A minibinder against a glyoxalase-like domain-containing protein

The surface this binder covers on its target, a glyoxalase-like domain-containing protein from Actinomycetes, is a stretch of beta strands and adjoining loops with a mix of aromatic, aliphatic and charged side chains. The 74-residue minibinder meets it mainly through its first helix and the loop leading into it.

Target sequence: MSGDATAGLADLFERVTVMHATDRWADLAEDLIATLGTPKFSDDNAWAAWETLSLSDETDGPTWSLLARTSDLDAVATRAETLGWTVGEQEDGGHETRLPLRGPSGLAVIAYARRS

Starting binder: QIYINGDVDEDDIYFNLDEIERAVARRARRAGLRATLIGFFRYSTKKYTKYIQIFRIENKKGSFFDIKIIVLNN

Predicted starting complex, target first:
């Protein structure tokens, strides 16, 4: 049926941004500050986030990922499985839970939600 | 350290606080040290909400120093 067969993940996401992981964090952060201005969040070492782009030094994972906020990680997991995505395990942080996802073509997505 | 982030949804603030914690731990580990979040504080006024993380960075002998990360949201 139309619509149902093409339903993606986007309707479950409230906000999506891009994360880049690099082993040249300090140099690239300087370039990004020159072009995007002061980051909204940073430890000045290994993490910086602007409005739509975040920079990490954690290179043992994907070089590029989408960071996708949701209010319902279980719905994301279920829909992603239906779409043939690889669904990882939910991982709790101090304030939020994360669900790593991989699309059929290799796109890395980290879905996250506030812990309840 | 002091960081100003402007108008940001609080759920994204919490995601970034967790990323900062992960980043501090990663940097400490690479230096042969251990980082522990020893304090977290949130308070609001009419004009802004302030979030404070306090990390203890410690060597194997137990000597340590503390660092503070401050985030403001208008």
């Amino acid at each position: 049926m139309s619509g149902d067969a093409t339903a993606g993940l986007a309707d479950l996401f409230e906000r999506v941004t891009v994360m880049h992981a690099t082993d040249r964090w300090a140099d690239l952060a300087e370039d990004l500050i020159a072009t995007l201005g002061t980051p909204k969040f940073s430890d000045d070492n290994a993490w910086a986030a602007w409005e739509t782009l975040s920079l990490s030094d954690e290179t043992d994972g994907p070089t590029w990922s989408l960071l996708a906020r949701t209010s319902d990680l279980d719905a994301v997991a279920t829909r992603a499985e239906t779409l043939g995505w690889t669904v990882g395990e939910q991982e709790d942080g101090g304030h939020e839970t994360r669900l790593p996802l991989r699309g059929p073509s290799g796109l890395a997505v980290i879905a996250y939600a506030r812990r309840s | 350290q002091i960081y100003i982030n402007g108008d940001v949804d609080e759920d994204d603030i919490y995601f970034n606080l967790d990323e900062i914690e992960r980043a501090v731990a990663r940097r400490a580990r690479r230096a042969g040290l251990r980082a522990t979040l020893i304090g977290f504080f949130r308070y609001s006024t009419k004009k802004y909400t302030k979030y404070i993380q306090i990390f203890r960075i410690e060597n194997k002998k137990g000597s340590f120093f503390d660092i503070k990360i401050i985030v403001l949201n208008n």

The structures here are computed, as is every verdict on binding, and none of it is measured. Each mutant is made from the best design so far, which I call the reference, and is compared with it.

1. Engineered into the starting design, Glu21→Ser is predicted to tighten binding. Neither side chain at this helix position makes a steady target contact, so any benefit is probably indirect. Elsewhere, binder Ile2 gains packing against target Phe41, and the backbones of binder Asn5 and Asp7 gain hydrogen bonds to target Lys40, while binder Arg27 stops packing against target Asn45. This mutant becomes the reference.

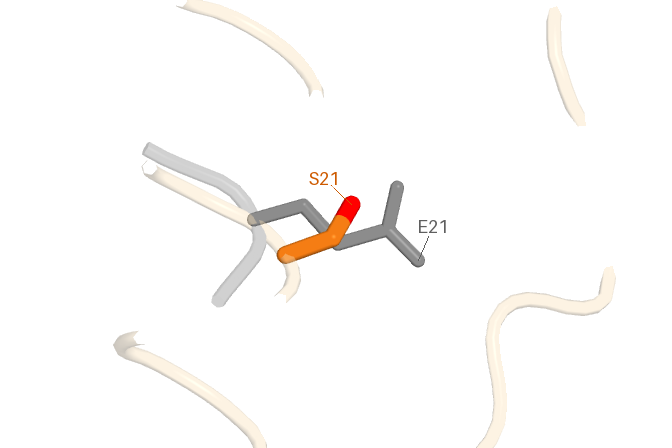
Glu21→Ser, with the old side chain gray and the new one orange; target residues, blue in close-ups, are too distant to appear here. Dashes in these pictures mark polar contacts in a single prediction; the text follows the consensus of the predictions, so the two can differ.

2. Predicted status of Arg22→Tyr: affinity diminished versus the reference. On the helix, the arginine forms a salt bridge with target Glu58, although it also lies near the positive target Arg98. Tyrosine rests against Arg98 but gives up the bridge, apparently the more valuable interaction. Arginine stays.

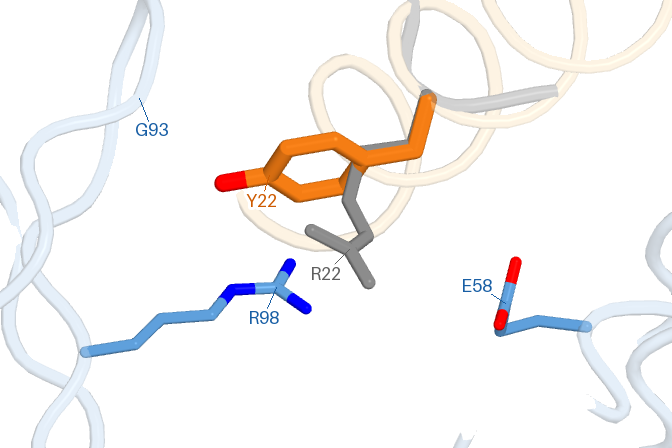
Arg22→Tyr, with target Glu58, Gly93 and Arg98.

3. If Glu19→Lys is made, the binder is expected to bind far worse. Both side chains reach from the helix to target Trp47, but the salt bridge switches from target Arg98 to target Glu58, and the binder's loop loses contacts with target Lys40. The likely trouble is an extra positive charge near both target Arg98 and binder Arg22. Glutamate stays.

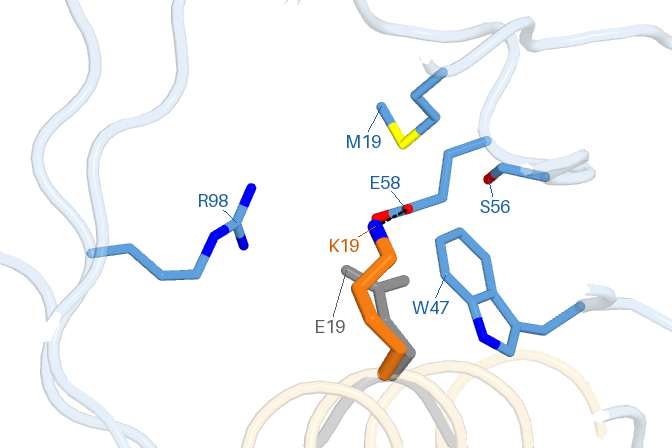
Glu19→Lys, with target Trp47, Glu58 and Arg98 among its neighbours.

4. According to the prediction, the Asp18→Glu mutant binds about as well as the reference. The aspartate on the helix hydrogen-bonds to the backbone of target Gly94, His95 and Glu96, while sitting close to the negative charge of Glu96. The longer glutamate keeps those bonds and avoids the close approach of charges, with no clear net benefit. It is not carried forward.

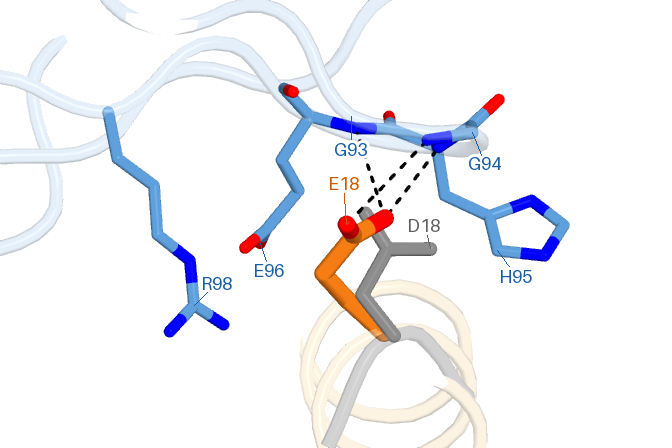
Asp18→Glu, with target Gly93, Gly94, His95, Glu96 and Arg98.

5. Built into the reference, Ile20→Phe roughly preserves predicted binding. The isoleucine on the helix lies against target Phe41, Asp43 and Trp47, and phenylalanine adds target Ser42. However, binder Ile2 loses its packing and binder Asn5 loses its backbone hydrogen bond to target Lys40, so gains and losses may cancel. The reference is unchanged.

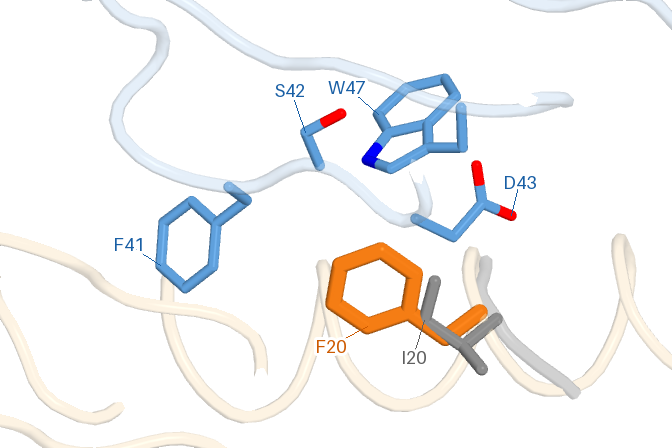
Ile20→Phe, with target Phe41, Ser42, Asp43 and Trp47.

6. For Asp9→Tyr, computed affinity is greatly diminished. The aspartate, in the loop just before the helix, forms a salt bridge with target Arg69. Tyrosine finds no lasting partner, and the binder shifts on the target, which suggests that the charge pair helps hold this end in position. Aspartate stays.

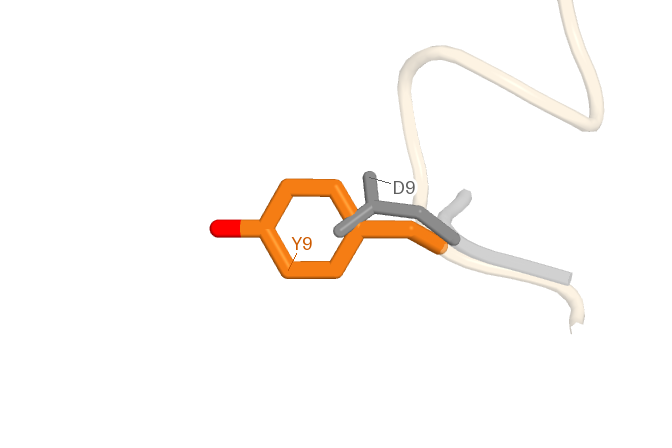
Asp9→Tyr, with the old binder laid onto the mutant's pose and no target residue near enough to draw.

7. If Asp11→Trp is made, the binder is predicted to bind worse. This aspartate, early in the helix, pairs with target Arg114 despite the nearby target Glu14. Tryptophan lies against target Arg69, Ala113 and Arg114, but the salt bridge goes, as does the hydrogen bond from binder Asp12 to target Tyr112. The added bulk seems a poor trade for those polar contacts, and it is dropped.

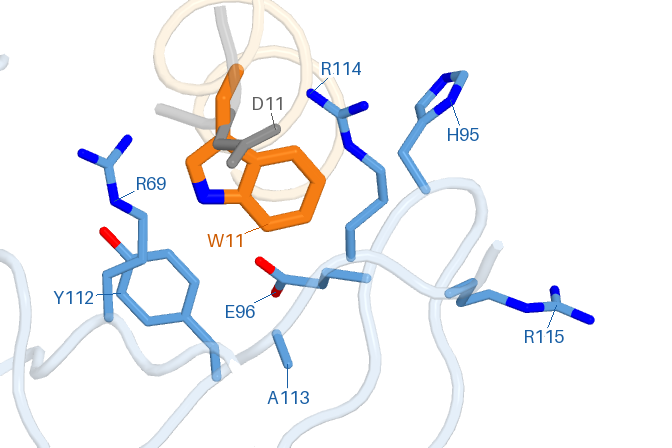
Asp11→Trp, with target residues including Arg69, Tyr112, Ala113 and Arg114.

8. The prediction has the Leu17→Tyr mutant binding far worse than the reference. The leucine on the helix sits against target His95. The mutant cannot be placed on the target with confidence, so its contacts are unknown. A large ring may simply not fit, but that is a guess. Leucine stays.

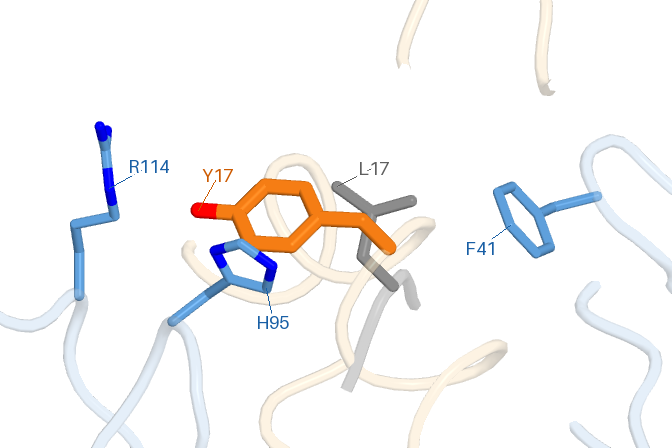
Leu17→Tyr, laid onto the reference pose, with target Phe41, His95 and Arg114.

9. Introduced into the binder's second strand, Gln53→Asn loosens modelled binding. Glutamine only grazes target His95, whereas asparagine hydrogen-bonds to it. Elsewhere, binder Arg30 loses a hydrogen bond to the backbone of target Asp57. These contacts do not clearly explain the decline, and glutamine is kept.

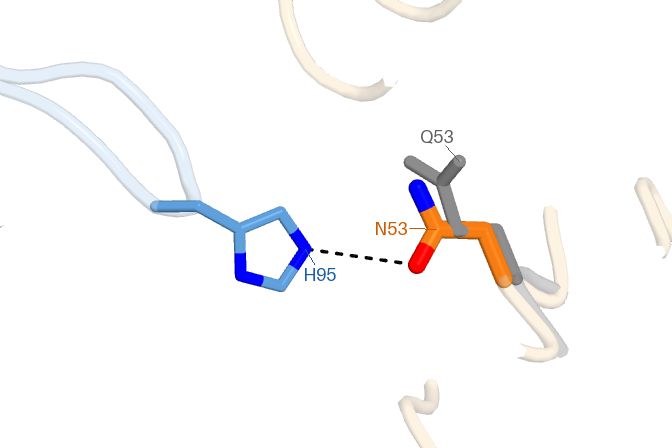
Gln53→Asn, with target His95.

10. Predicted status of Asn16→Tyr: affinity improved over the reference. The asparagine on the helix touches target Phe41 and hydrogen-bonds to target Trp47. Tyrosine packs against both and reaches target Ala49, although binder Ile20 loses touch with Trp47. A broad ring plausibly covers this nonpolar patch better than a small amide can. The new reference carries Ser21 and Tyr16.

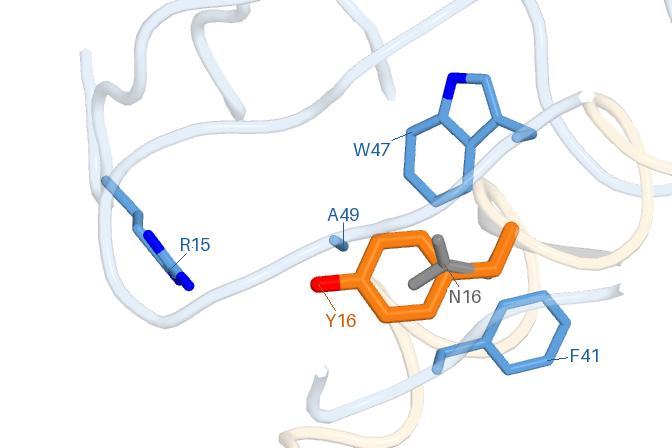
Asn16→Tyr, with target Arg15, Phe41, Trp47 and Ala49.

11. If Asp18→Gly is made, the binder is expected to bind better. Glycine gives up the hydrogen bonds to the target backbone from Gly94 to Glu96 and only brushes target Glu96 and Arg98. Relief of charge repulsion is an incomplete explanation, since glutamate also eased it and gained nothing. Perhaps fitting either acid here, and stripping away its water, costs more than the bonds repay. Gly18 joins the reference.

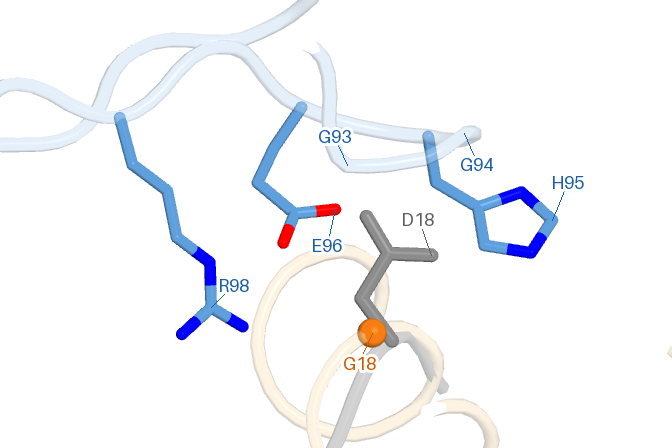
Asp18→Gly, with target Gly93, Gly94, His95, Glu96 and Arg98.

12. According to the prediction, the Ile20→Asn mutant binds far worse than the reference. Isoleucine rests on target Phe41 and Asp43, while asparagine hardly reaches either. A new salt bridge from binder Arg27 to target Asp43 does not rescue it. Since phenylalanine is tolerated in an earlier reference, the position appears to need hydrophobic bulk. Isoleucine stays.

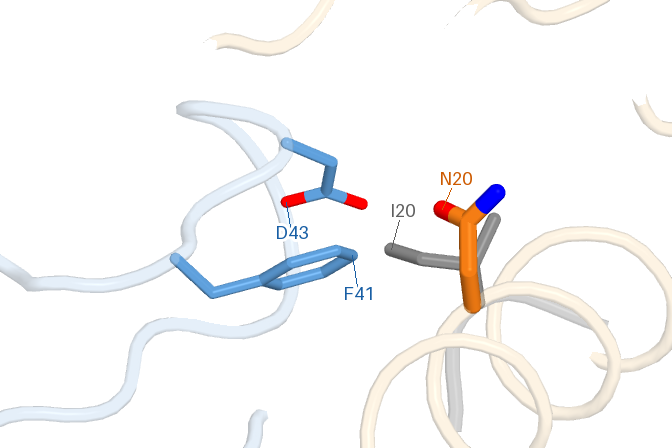
Ile20→Asn, with target Phe41 and Asp43.

13. Engineered into the reference, Leu17→Val is predicted to loosen binding. The shorter valine loses the contact with target His95 and makes only a glancing one with target Phe41. With tyrosine also faring badly, leucine's size and shape seem to suit this spot, and it is kept.

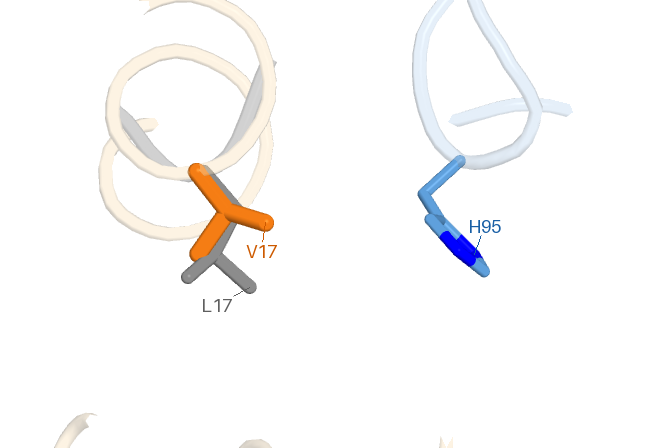
Leu17→Val, with target His95.

14. For Asp9→Glu, computed affinity is essentially retained. Glutamate keeps the salt bridge with target Arg69, though it no longer packs against that residue. Set beside the tyrosine result, this suggests that charge matters more than exact length in this loop position. The reference keeps aspartate.

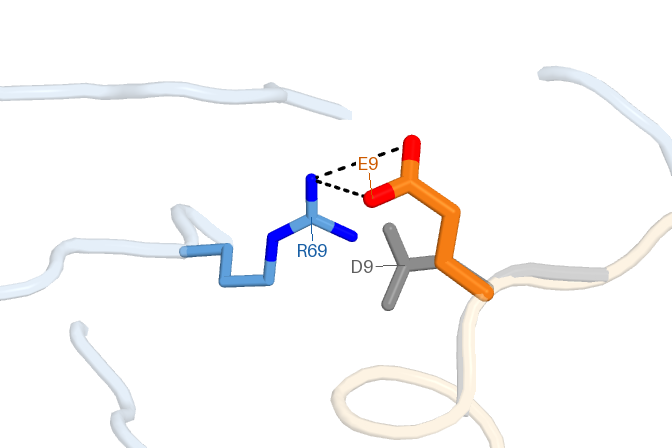
Asp9→Glu, with target Arg69.

15. If Phe15→Ile is made, the binder is predicted to bind worse. The ring extends from the helix onto target Leu67, Arg98, Ile110 and Tyr112, all in strands. Isoleucine contacts only target Glu96 and Tyr112, and binder Ile2, Asp9 and Asp11 each lose some packing. It is probably too short to reach the hydrophobic floor of this site, so phenylalanine stays.

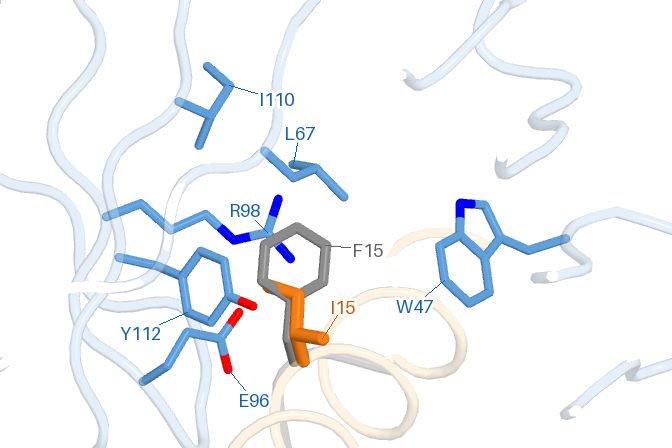
Phe15→Ile, with target Trp47, Leu67, Glu96, Arg98, Ile110 and Tyr112.

16. As modelled, the Tyr16→Leu mutant binds far worse than the reference. Leucine still touches target Phe41 and Trp47 but misses target Ala49, and binder Glu19 loses its hydrogen bond to Trp47. Asparagine also misses Ala49, so tyrosine's advantage may lie in its reach and flat ring more than in hydrophobicity alone. Tyrosine stays.

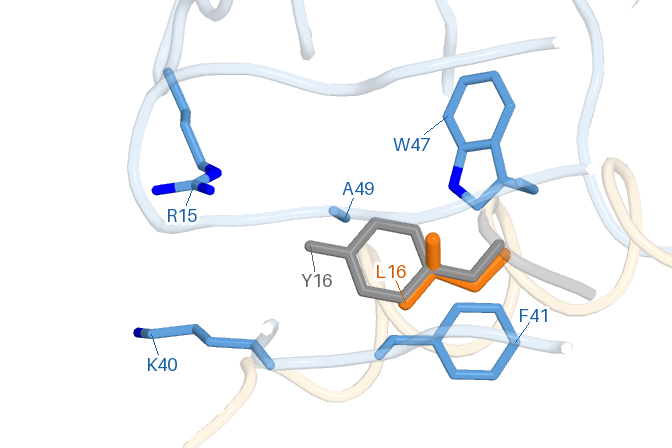
Tyr16→Leu, with target residues including Phe41, Trp47 and Ala49.

17. Placed in the reference that now carries Tyr16 and Gly18, Arg22→Tyr greatly loosens predicted binding. As in mutant 2, the salt bridge to target Glu58 is exchanged for packing against target Arg98. A loss in both backgrounds strengthens the case that the bridge matters, and arginine is kept.

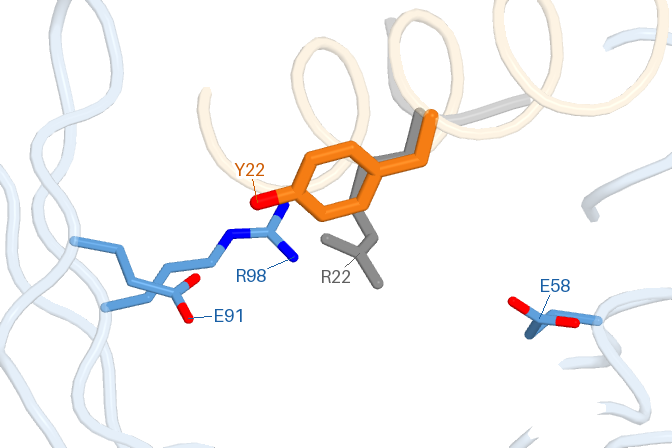
Arg22→Tyr, with target Glu58, Glu91 and Arg98.

18. Predicted status of Tyr14→His: affinity diminished versus the reference. Both rings extend from the helix to target His95, and histidine adds packing and a hydrogen bond with target Arg114. Binder Arg42 now lies near that same arginine, so repulsion may contribute, but the contacts give no clear answer. Tyrosine stays.

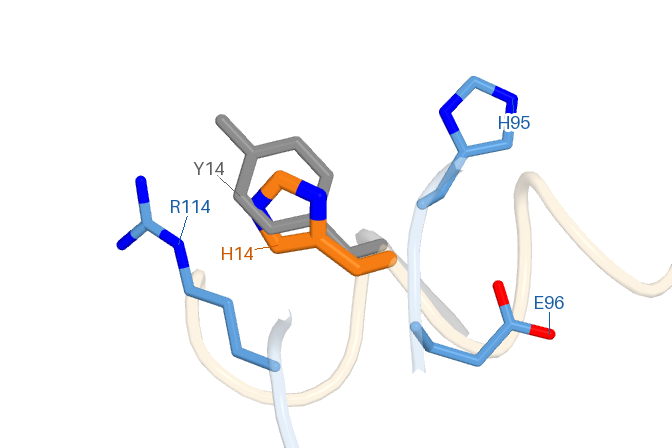
Tyr14→His, with target His95, Glu96 and Arg114.

19. If Val8→Leu is made, the binder is expected to bind about equally well. Either side chain at this loop position leans on target Lys40, and leucine's extra carbon finds no new partner. The reference keeps valine.

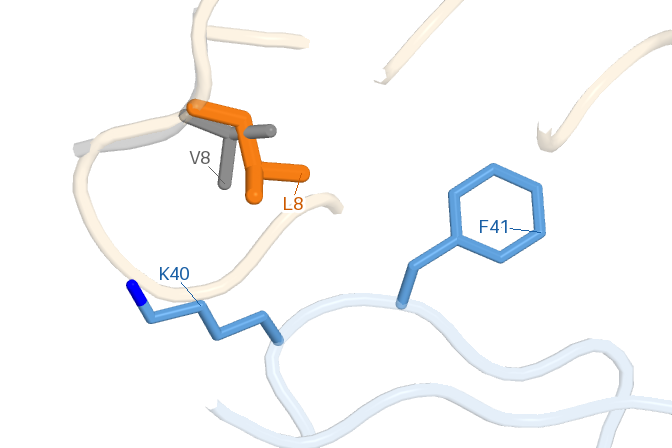
Val8→Leu, with target Lys40 and Phe41.

The best design overall is mutant 11, which combines Glu21→Ser, Asn16→Tyr and Asp18→Gly. It is predicted to bind far better than the starting design, and its interface is modelled with confidence.

Final binder: QIYINGDVDEDDIYFYLGEISRAVARRARRAGLRATLIGFFRYSTKKYTKYIQIFRIENKKGSFFDIKIIVLNN

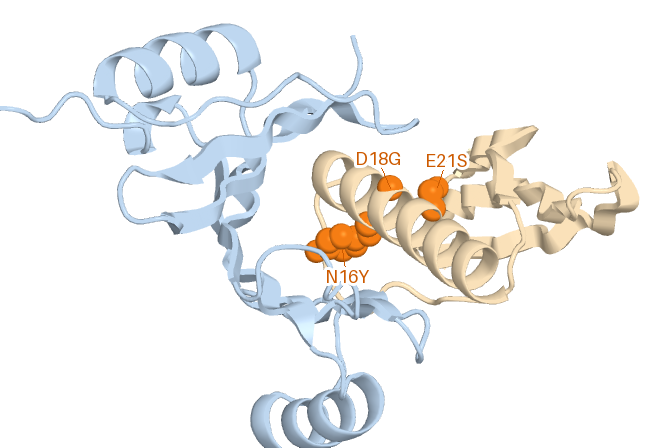
The whole final complex, with the target pale blue, the binder pale orange and the side chains that differ from the start as orange spheres.

So what does this target want? The predictions favor a helix with a well-fitted nonpolar face. Binder Phe15 covers target Leu67, Ile110 and Tyr112, and binder Tyr16 spans target Phe41, Trp47 and Ala49, each doing better than the aliphatic replacement tried. Binder position 20 calls for a hydrophobic residue, isoleucine or phenylalanine, while binder Leu17 and Tyr14 are the preferred partners for target His95.

Around that face, the predictions favor complementary charges: acids at binder positions 9, 11 and 19 for target Arg69, Arg114 and Arg98 respectively, and arginine at binder position 22 for target Glu58. Binder Asp12 and Arg26 also form salt bridges, though no mutant tests them. On the binder, glycine is favored over an acid at 18 and serine over glutamate at 21, while position 8 accepts valine or leucine.

On the same predicted evidence, avoid trading salt bridges for aromatic bulk, reversing the charge at binder position 19, or putting a small polar residue at 20. Do not count on an added hydrogen bond either, since those gained at binder positions 14 and 53 both come with weaker predicted binding.